The target is a bacterial ATP-binding protein, or possibly one domain of it: MLNFKKKISLTSLDEEQNIISKKISELKPVKGFSQFVLYAISELFANINEHSKAKNAFIELKIDKEKCLIKISDDGKGLRKSYNQNKIYPKDDFSAIEFALSGLSTKNFRERGFGLYSVKKLALALGGEMVIESGKAKATIQKENIKFNHLKKDIKGLSITLKTNVREINFYKHME

The starting binder is a 112-residue nanobody: EVQLVESGGGLVQAGGSLRLSCVASGITRGLNFMAWYRQPPGNERDWVATILLVLLDYADSVKGRFTVSRDNAKNTLYLQMNSLEPEDTATYYCWDFFRRIWGQGTLVTVSS

Backbone model:
């Protein structure tokens, strides 16, 4: 069982990730689940480090025998502006979320995108959902559906919420 | 421009040892999410060993015989393979989980 919330300065993000990783690696709930959690947190922290220009990251992590909640957000510029800095121009915040979910980077940037495609695939394989909030847009992904909503109040930065079941997953097969 | 290049493969007798290397170019954040996979002749690619930050994980078939490690200063991932068996014959690939790229592979042949 693991339950905590933390505000992390970007200068401490790598150190905190290692601390969190040790706690997760000590969990032995089911095959492949700890690898999912480590991967998801690392992709989301890397997005903050590489794209956000944030000063702070925020993490909420709750894992018991049956359910997992991972919420990671930042106080940076959000998806649309991050794409614009890389010369990719989504039409709006909703399109920016669609770009992040596509899973394929443009060849001009061929390195990592936001990594949300793989995180989404894993969360859905675990019977869960993914919520993305950036700027004026909110996307809720569960099963085969994505639902978009306008946020009443713009958010600063990017917020990703994963809610999953705790169950076995062939992590290495999904990541091929 | 990230690129992975494997080396160290070759022909070895059963019971022998080899150390594979995977040199990464263009990586700026260390080799924190890397794996070794192998493809036996005529078969699908199978997972062998992984580094996920502090977590090291191994396929049951190689546990106790293979050790994955890294040297971030050299941008190199290693696979130490001991007590090799003919069933370990395969082309070995390194994999970067974040960038989703493969190396070109290095062939290991274990003769009886």
């Amino acid at each position: 069982m693991l339950n905590f919330k933390k505000k992390i300065s970007l200068t401490s993000l790598d150190e905190e990730q290692n601390i969190i990783s040790k706690k997760i690696s000590e969990l032995k709930p089911v095959k492949g689940f700890s690898q999912f959690v480590l991967y998801a947190i690392s992709e989301l922290f890397a997005n903050i480090n590489e794209h956000s220009k944030a000063k702070n990251a925020f993490i909420e992590l709750k894992i018991d025998k049956e359910k997992c909640l991972i919420k990671i957000s930042d106080d940076g510029k959000g998806l649309r502006k991050s794409y614009n800095q890389n010369k990719i121009y989504p039409k709006d915040d909703f399109s920016a979320i669609e770009f992040a979910l596509s899973g394929l980077s443009t060849k001009n940037f061929r390195e990592r995108g936001f990594g949300l495609y793989s995180v989404k695939k894993l969360a859905l394989a675990l019977g869960g959902e993914m919520v993305i909030e950036s700027g004026k847009a909110k996307a809720t992904i569960q099963k085969e559906n994505i639902k978009f909503n306008h946020l009443k109040k713009d958010i600063k930065g990017l917020s990703i919420t994963l809610k999953t079941n705790v169950r076995e997953i062939n992590f290495y097969k999904h990541m091929e | 421009e990230v690129q992975l290049v494997e080396s160290g493969g070759g022909l070895v007798q059963a019971g022998g040892s080899l150390r594979l290397s995977c040199v990464a170019s263009g990586i700026t954040r260390g080799l924190n999410f890397m794996a070794w996979y192998r493809q036996p002749p005529g078969n699908e690619r199978d997972w062998v060993a992984t580094i996920l930050l502090v977590l090291l994980d191994y396929a049951d078939s190689v546990k106790g015989r293979f050790t994955v490690s890294r040297d971030n200063a050299k941008n190199t991932l290693y696979l130490q393979m001991n007590s090799l068996e003919p069933e370990d014959t395969a082309t070995y690939y390194c994999w970067d989980f974040f960038r989703r790229i493969w190396g070109q592979g290095t062939l290991v042949t274990v003769s009886s």

The site is mostly helical. It includes target residues Q17 to S25, a stretch from S34 to A46 carrying L38, Y39 and acidic E43, and a hydrophobic group of F171, Y172 and M175. Numbering is sequential along each chain and follows no antibody scheme.

All structures and binding effects here are computed rather than measured. Each mutant is made from, and compared with, the best design so far, called the baseline.

## Mutant 1

Binder L55, in CDR2, rests against target S25, Q35 and L38. What does L to D at position 55 do to affinity?

It sharply reduces predicted affinity. D55 hydrogen-bonds to target Q35 and still meets L38, but loses S25. Placing a charge beside a leucine probably costs more than the hydrogen bond repays.

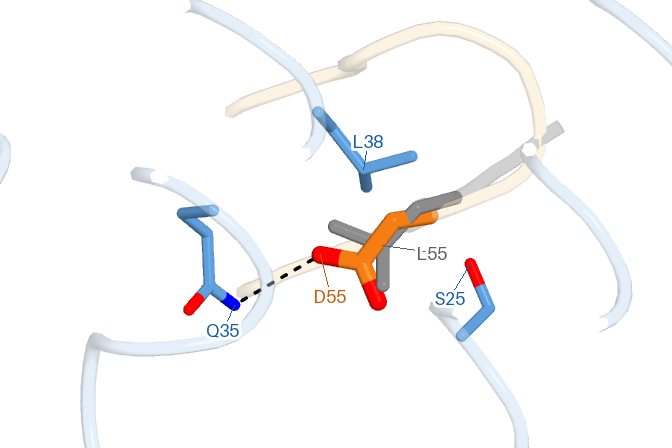
L to D at position 55 is shown with target S25, Q35 and L38, the old side chain in gray, the new in orange and the target's residues in blue. In every panel, a dashed line is a polar contact in that particular model; some don't hold up in repeat predictions, and the text doesn't count them.

## Mutant 2

In CDR3, F98 touches target Y39, S42, E43 and R112, while R100 hydrogen-bonds to target S118 and the backbone of M175 and E176. How would you describe the impact of F to M at position 98 with R to K at position 100?

Positive, the prediction says, and this becomes the baseline. M98 lies against target S42 and E43, while K100 forms a hydrogen bond with Y39 and a salt bridge with E43. The flexible methionine or the charge pair could be responsible.

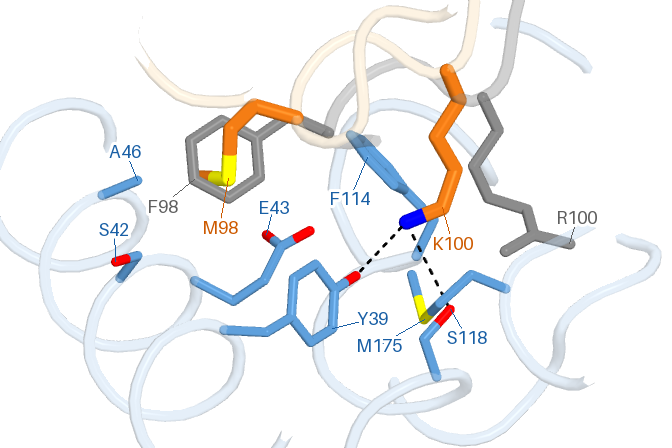
F to M at position 98 and R to K at position 100, near target Y39, S42, E43 and S118.

## Mutant 3

In CDR2, L52 touches target Q35, and L53 touches target Q17 and S21. Do L to M at position 52 and L to F at position 53 improve recognition?

Yes, modelled recognition improves, and both edits carry forward. M52 additionally reaches target L38 and F171, and F53 adds N18. Binder F33 gains target L38 and Y39, and binder T50 now hydrogen-bonds to Y172. Fuller packing is the likely benefit, though neither edit can take sole credit.

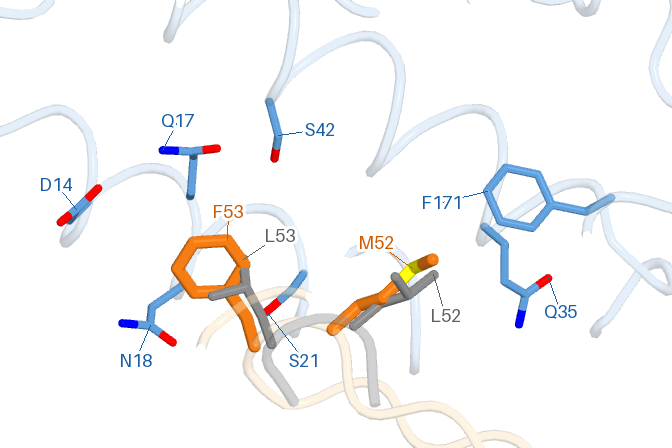
L to M at position 52 and L to F at position 53, near target Q17, N18, Q35 and F171.

## Mutant 4

F33 in CDR1 meets target L38, Y39 and S42, and F97 in CDR3 nestles among target F171, Y172 and M175. What do F to G at position 33 and F to L at position 97 do to affinity?

They reduce computed affinity. G33 has no lasting contact, and L97 keeps only target F171. Binder M52 picks up Y39, but this apparently cannot replace the surface the rings covered.

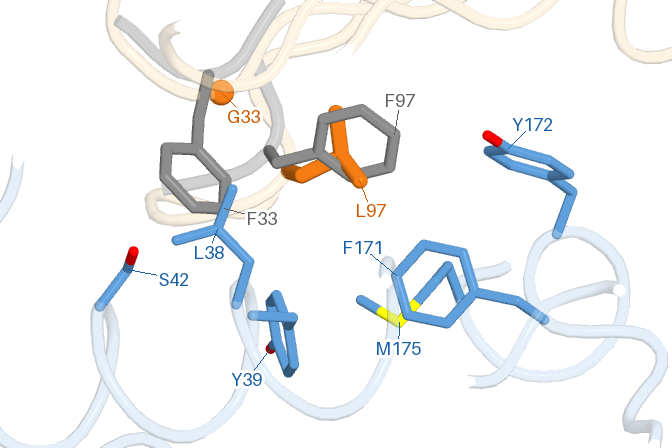
F to G at position 33 and F to L at position 97, near target L38, Y39, F171 and Y172.

## Mutant 5

T50 and D57 in CDR2 both touch and hydrogen-bond to target Y172, and D57 also bonds to Q35. How would you rate T to I at position 50 with D to E at position 57?

The predicted impact is strongly negative. I50 still touches target Y172 but has no hydroxyl to bond with. E57 keeps the hydrogen bonds yet no longer rests against Y172. Short polar side chains may fit best here, though either edit could dominate.

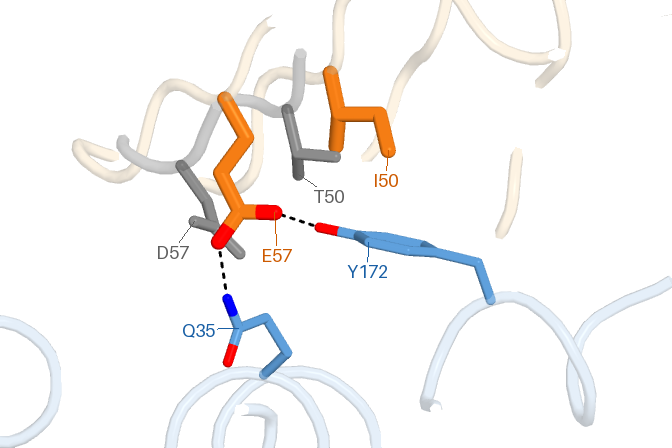
T to I at position 50 and D to E at position 57, near target Q35 and Y172.

## Mutant 6

V54 in CDR2 touches target S21 and K22, and binder K100 engages Y39 and E43. Do V to A at position 54 and K to R at position 100 improve recognition?

No, predicted recognition is about the same, and the baseline stays. R100 loses the salt bridge and only grazes target Y39, S118 and M175. A54 keeps valine's partners and makes a backbone hydrogen bond to S21, while binder F53 gains D14. Small gains and losses may cancel.

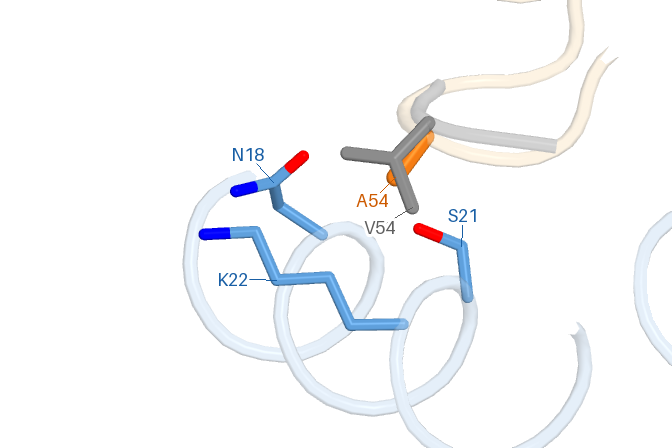
V to A at position 54, near target N18, S21 and K22.

## Mutant 7

Binder M52 contacts target Q35, L38 and F171. Binder M98 meets S42 and E43, and its backbone bonds to target R112. What do M to N at position 52 and M to K at position 98 do to affinity?

Expected affinity falls steeply. N52 hydrogen-bonds to target Q35 and keeps L38 but loses F171, and K98 finds no stable partner. Binder D57 also lets go of Q35, and F97 of F171. The polar replacements probably unsettle the surrounding packing.

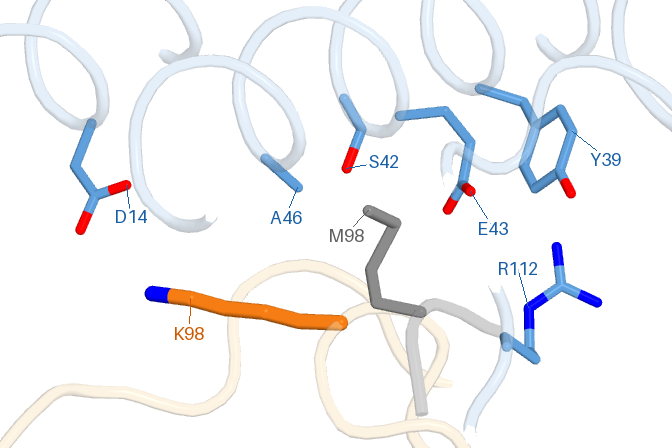
M to K at position 98, near target S42, E43 and R112.

## Mutant 8

Binder K100 hydrogen-bonds to target Y39 and pairs with E43. How would you describe the impact of K to E at position 100?

Negative, by the prediction. E100 holds no steady contact, plausibly because target E43 repels the like charge.

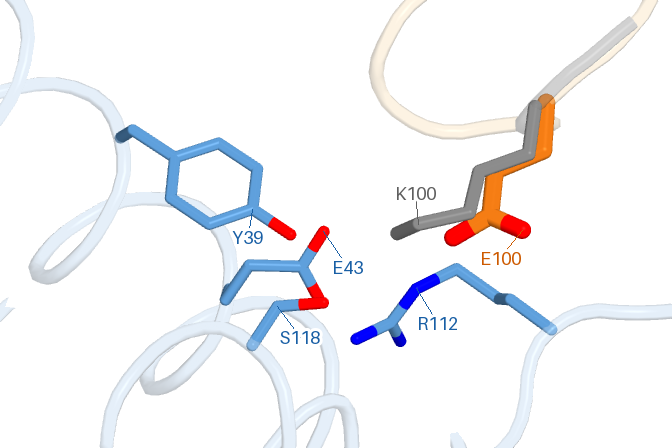
K to E at position 100, near target Y39 and E43.

## Mutant 9

Binder F33 sits against target L38, Y39 and S42. Does F to M at position 33 improve recognition?

Yes, computed recognition improves, and M33 joins the baseline. It keeps target Y39 and S42 but gives up L38, so the contacts do not explain the gain. A slimmer side chain may simply settle more easily against the helix.

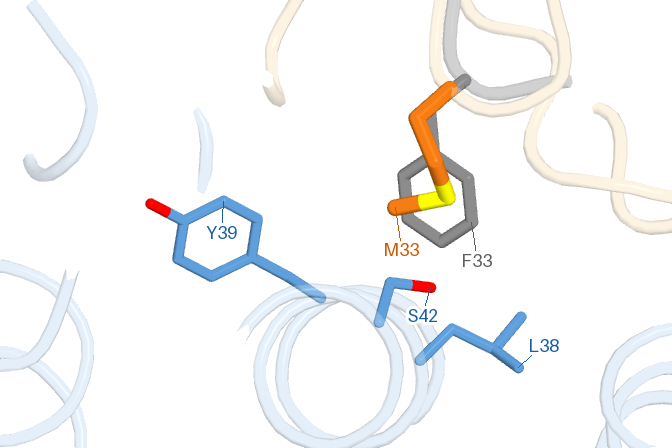
F to M at position 33, near target L38, Y39 and S42.

## Mutant 10

In this baseline, binder K100 still engages target Y39 and E43. What does K to R at position 100 do to affinity on its own?

It leaves predicted affinity about level, so lysine stays. R100 hydrogen-bonds to target Y39 and S118 without the salt bridge, which therefore seems replaceable. This hints that M98 drives the gain in mutant 2, although the background differs.

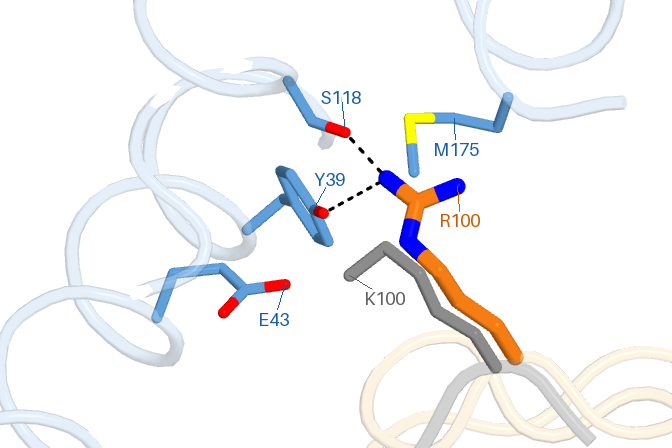
K to R at position 100, near target Y39, E43 and S118.

## Mutant 11

Binder F53 leans on target Q17 and N18. How would you judge the impact of F to L at position 53?

Negligible in the model, and the baseline holds. L53 touches target Q17 and S21. Hydrogen bonds from binder T50 and V54 disappear, while framework Y37 gains target Y172 and E176, and framework E44 forms a salt bridge with K173. These shifts may balance out.

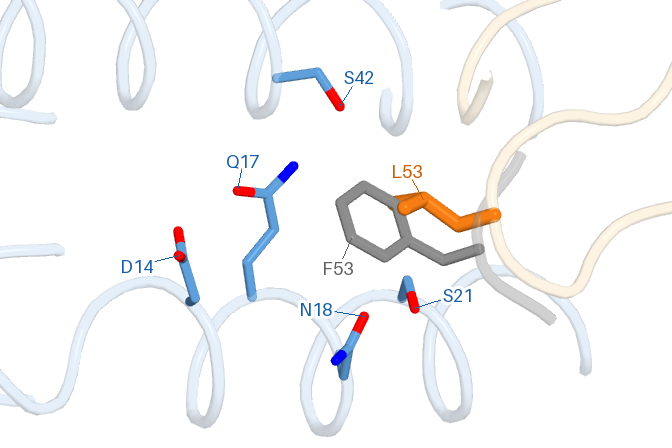
F to L at position 53, near target Q17, N18 and S21.

## Mutant 12

Binder M33 touches target Y39 and S42, and binder F53 covers Q17 and N18. Do M to F at position 33 and F to G at position 53 improve recognition?

No, predicted recognition worsens. F33 regains target L38, but G53 makes no lasting contact, and its neighbours V54 and L55 lose target S21 and S25, respectively. Glycine may loosen CDR2, though undoing the helpful edit at 33 could also explain the loss.

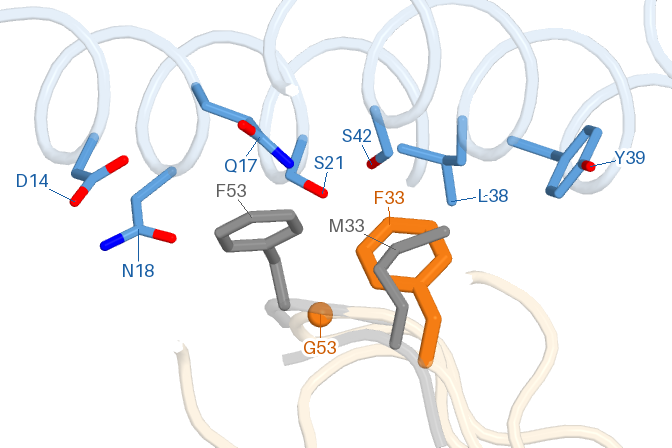
M to F at position 33 and F to G at position 53, near target Q17, N18, Y39 and S42.

## Mutant 13

Binder D57 hydrogen-bonds to target Q35 and Y172, and binder M98 meets S42 and E43. What do D to F at position 57 and M to H at position 98 do to affinity?

Computed affinity hardly moves, and neither edit is kept. F57 trades the hydrogen bonds for contact with target S34 and Q35, which binder L55 loses. H98 hydrogen-bonds to target E43 and E50 and touches A46 and R112. Gains in one loop may mask losses in the other.

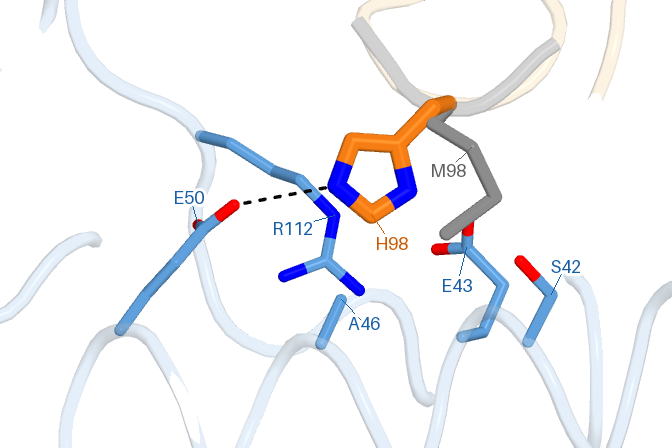
M to H at position 98, near target E43, A46, E50 and R112.

## Mutant 14

Binder F97 contacts target Y39, F171, Y172 and M175, while binder M98 rests on S42 and E43. How would you describe the impact of F to V at position 97 with M to K at position 98?

It is predicted to be negative. V97 loses target Y172 and M175. K98 hydrogen-bonds to S42 and forms a salt bridge with E43, but binder K100 loses both E43 and Y39. The lysines may compete for the same partner, leaving nothing to offset the missing ring.

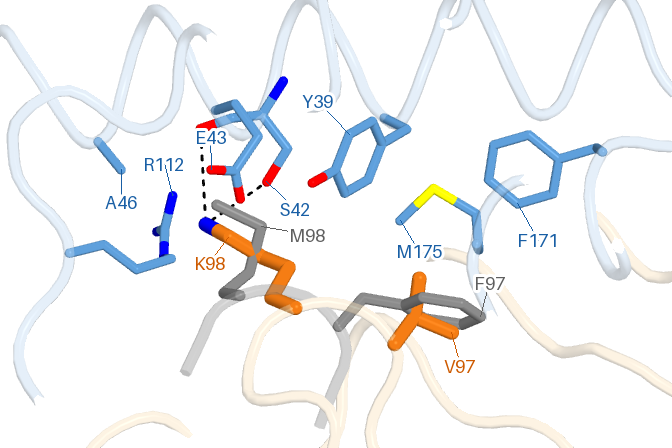
F to V at position 97 and M to K at position 98, near target Y39, S42, E43 and F171.

## Mutant 15

Binder F53 lies on target Q17 and N18, and binder F97 spans Y39, F171, Y172 and M175. Do F to N at position 53 and F to V at position 97 improve recognition?

No, modelled recognition declines. N53 touches only target S21 and V97 only Y39, while binder T50 and V54 lose hydrogen bonds. Reduced hydrophobic coverage is a likely cause, with each edit's share unknown.

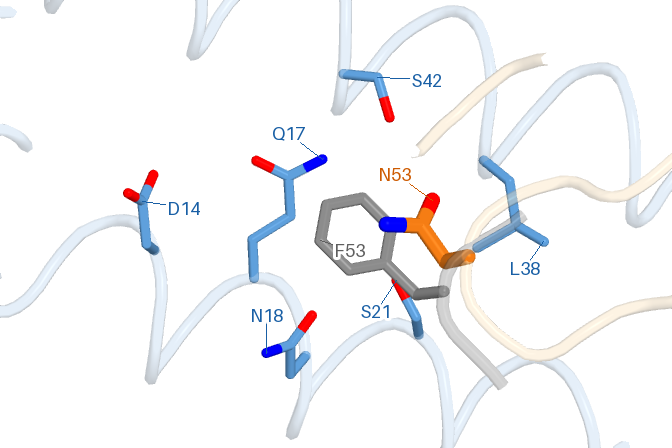
F to N at position 53, near target Q17, N18 and S21.

## Mutant 16

In CDR1, R29 only brushes target D14, A46 and N49, while M33 meets target Y39 and S42. What do R to Y at position 29 and M to L at position 33 do to affinity?

Expected affinity is much the same, so the baseline stands. Y29 has no steady partner, and L33 keeps methionine's contacts. Leucine seems an adequate substitute, and position 29 appears to contribute little.

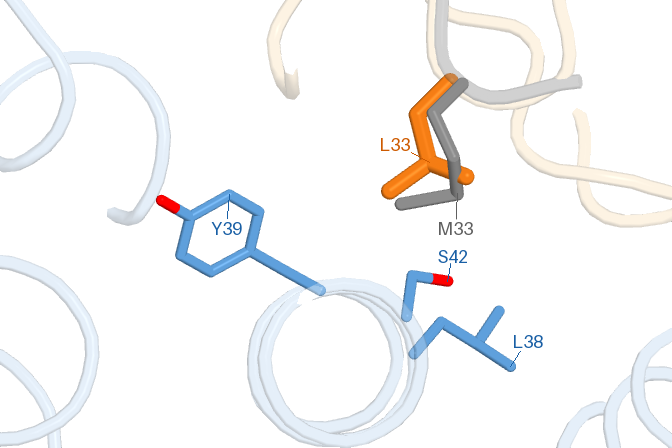
M to L at position 33, near target L38, Y39 and S42.

## Mutant 17

Again binder R29 skims target D14, A46 and N49, and binder M33 touches Y39 and S42. How would you rate R to K at position 29 with M to I at position 33?

The predicted impact is negligible, and neither edit is kept. K29 makes no stable contact, and I33 only grazes target L38, Y39 and S42. Close packing at 33 may matter less than having a medium-sized, nonaromatic side chain.

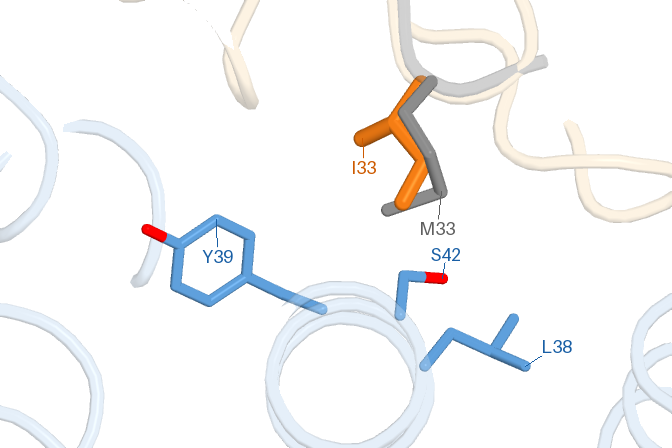
M to I at position 33, near target L38, Y39 and S42.

## What the target wants

The best design is mutant 9, which is predicted to bind far better than the start and carries the new residues M33, M52, F53, M98 and K100: EVQLVESGGGLVQAGGSLRLSCVASGITRGLNMMAWYRQPPGNERDWVATIMFVLLDYADSVKGRFTVSRDNAKNTLYLQMNSLEPEDTATYYCWDFMRKIWGQGTLVTVSS

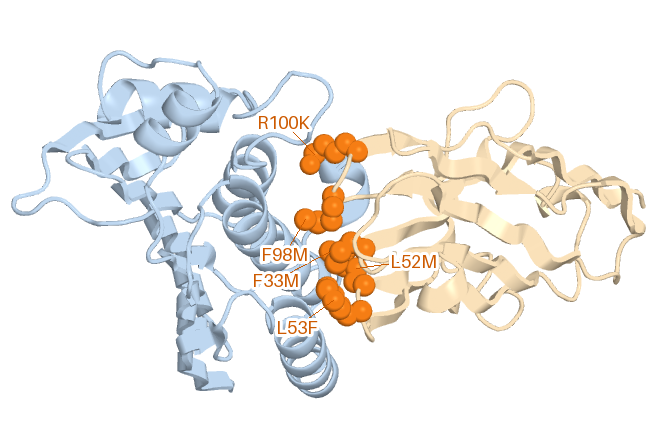
The whole final complex, with the target pale blue, the binder pale orange and side chains that differ from the start as orange spheres.

The predictions favor an interface carried by CDR2 and CDR3, with a hydrophobic centre. Aromatic binder F97 sits against target Y39, F171, Y172 and M175, while binder M52 and L55 cover Q35 and L38. Framework W47 touches target Y172, and short, polar T50 and D57 hydrogen-bond to it, although F57 is tolerated alongside H98.

Around that centre, they favor phenylalanine or leucine at binder position 53, methionine at 98, and lysine or arginine at 100, near target Y39 and E43. At 33, methionine is preferred to phenylalanine, and leucine or isoleucine appears to serve too.

They argue most directly against an acidic residue at 55 or 100. On the less certain evidence of paired edits, they also discourage shrinking F97, glycine at 33 or 53, asparagine at 52 or 53, lysine at 98, and I50 together with E57.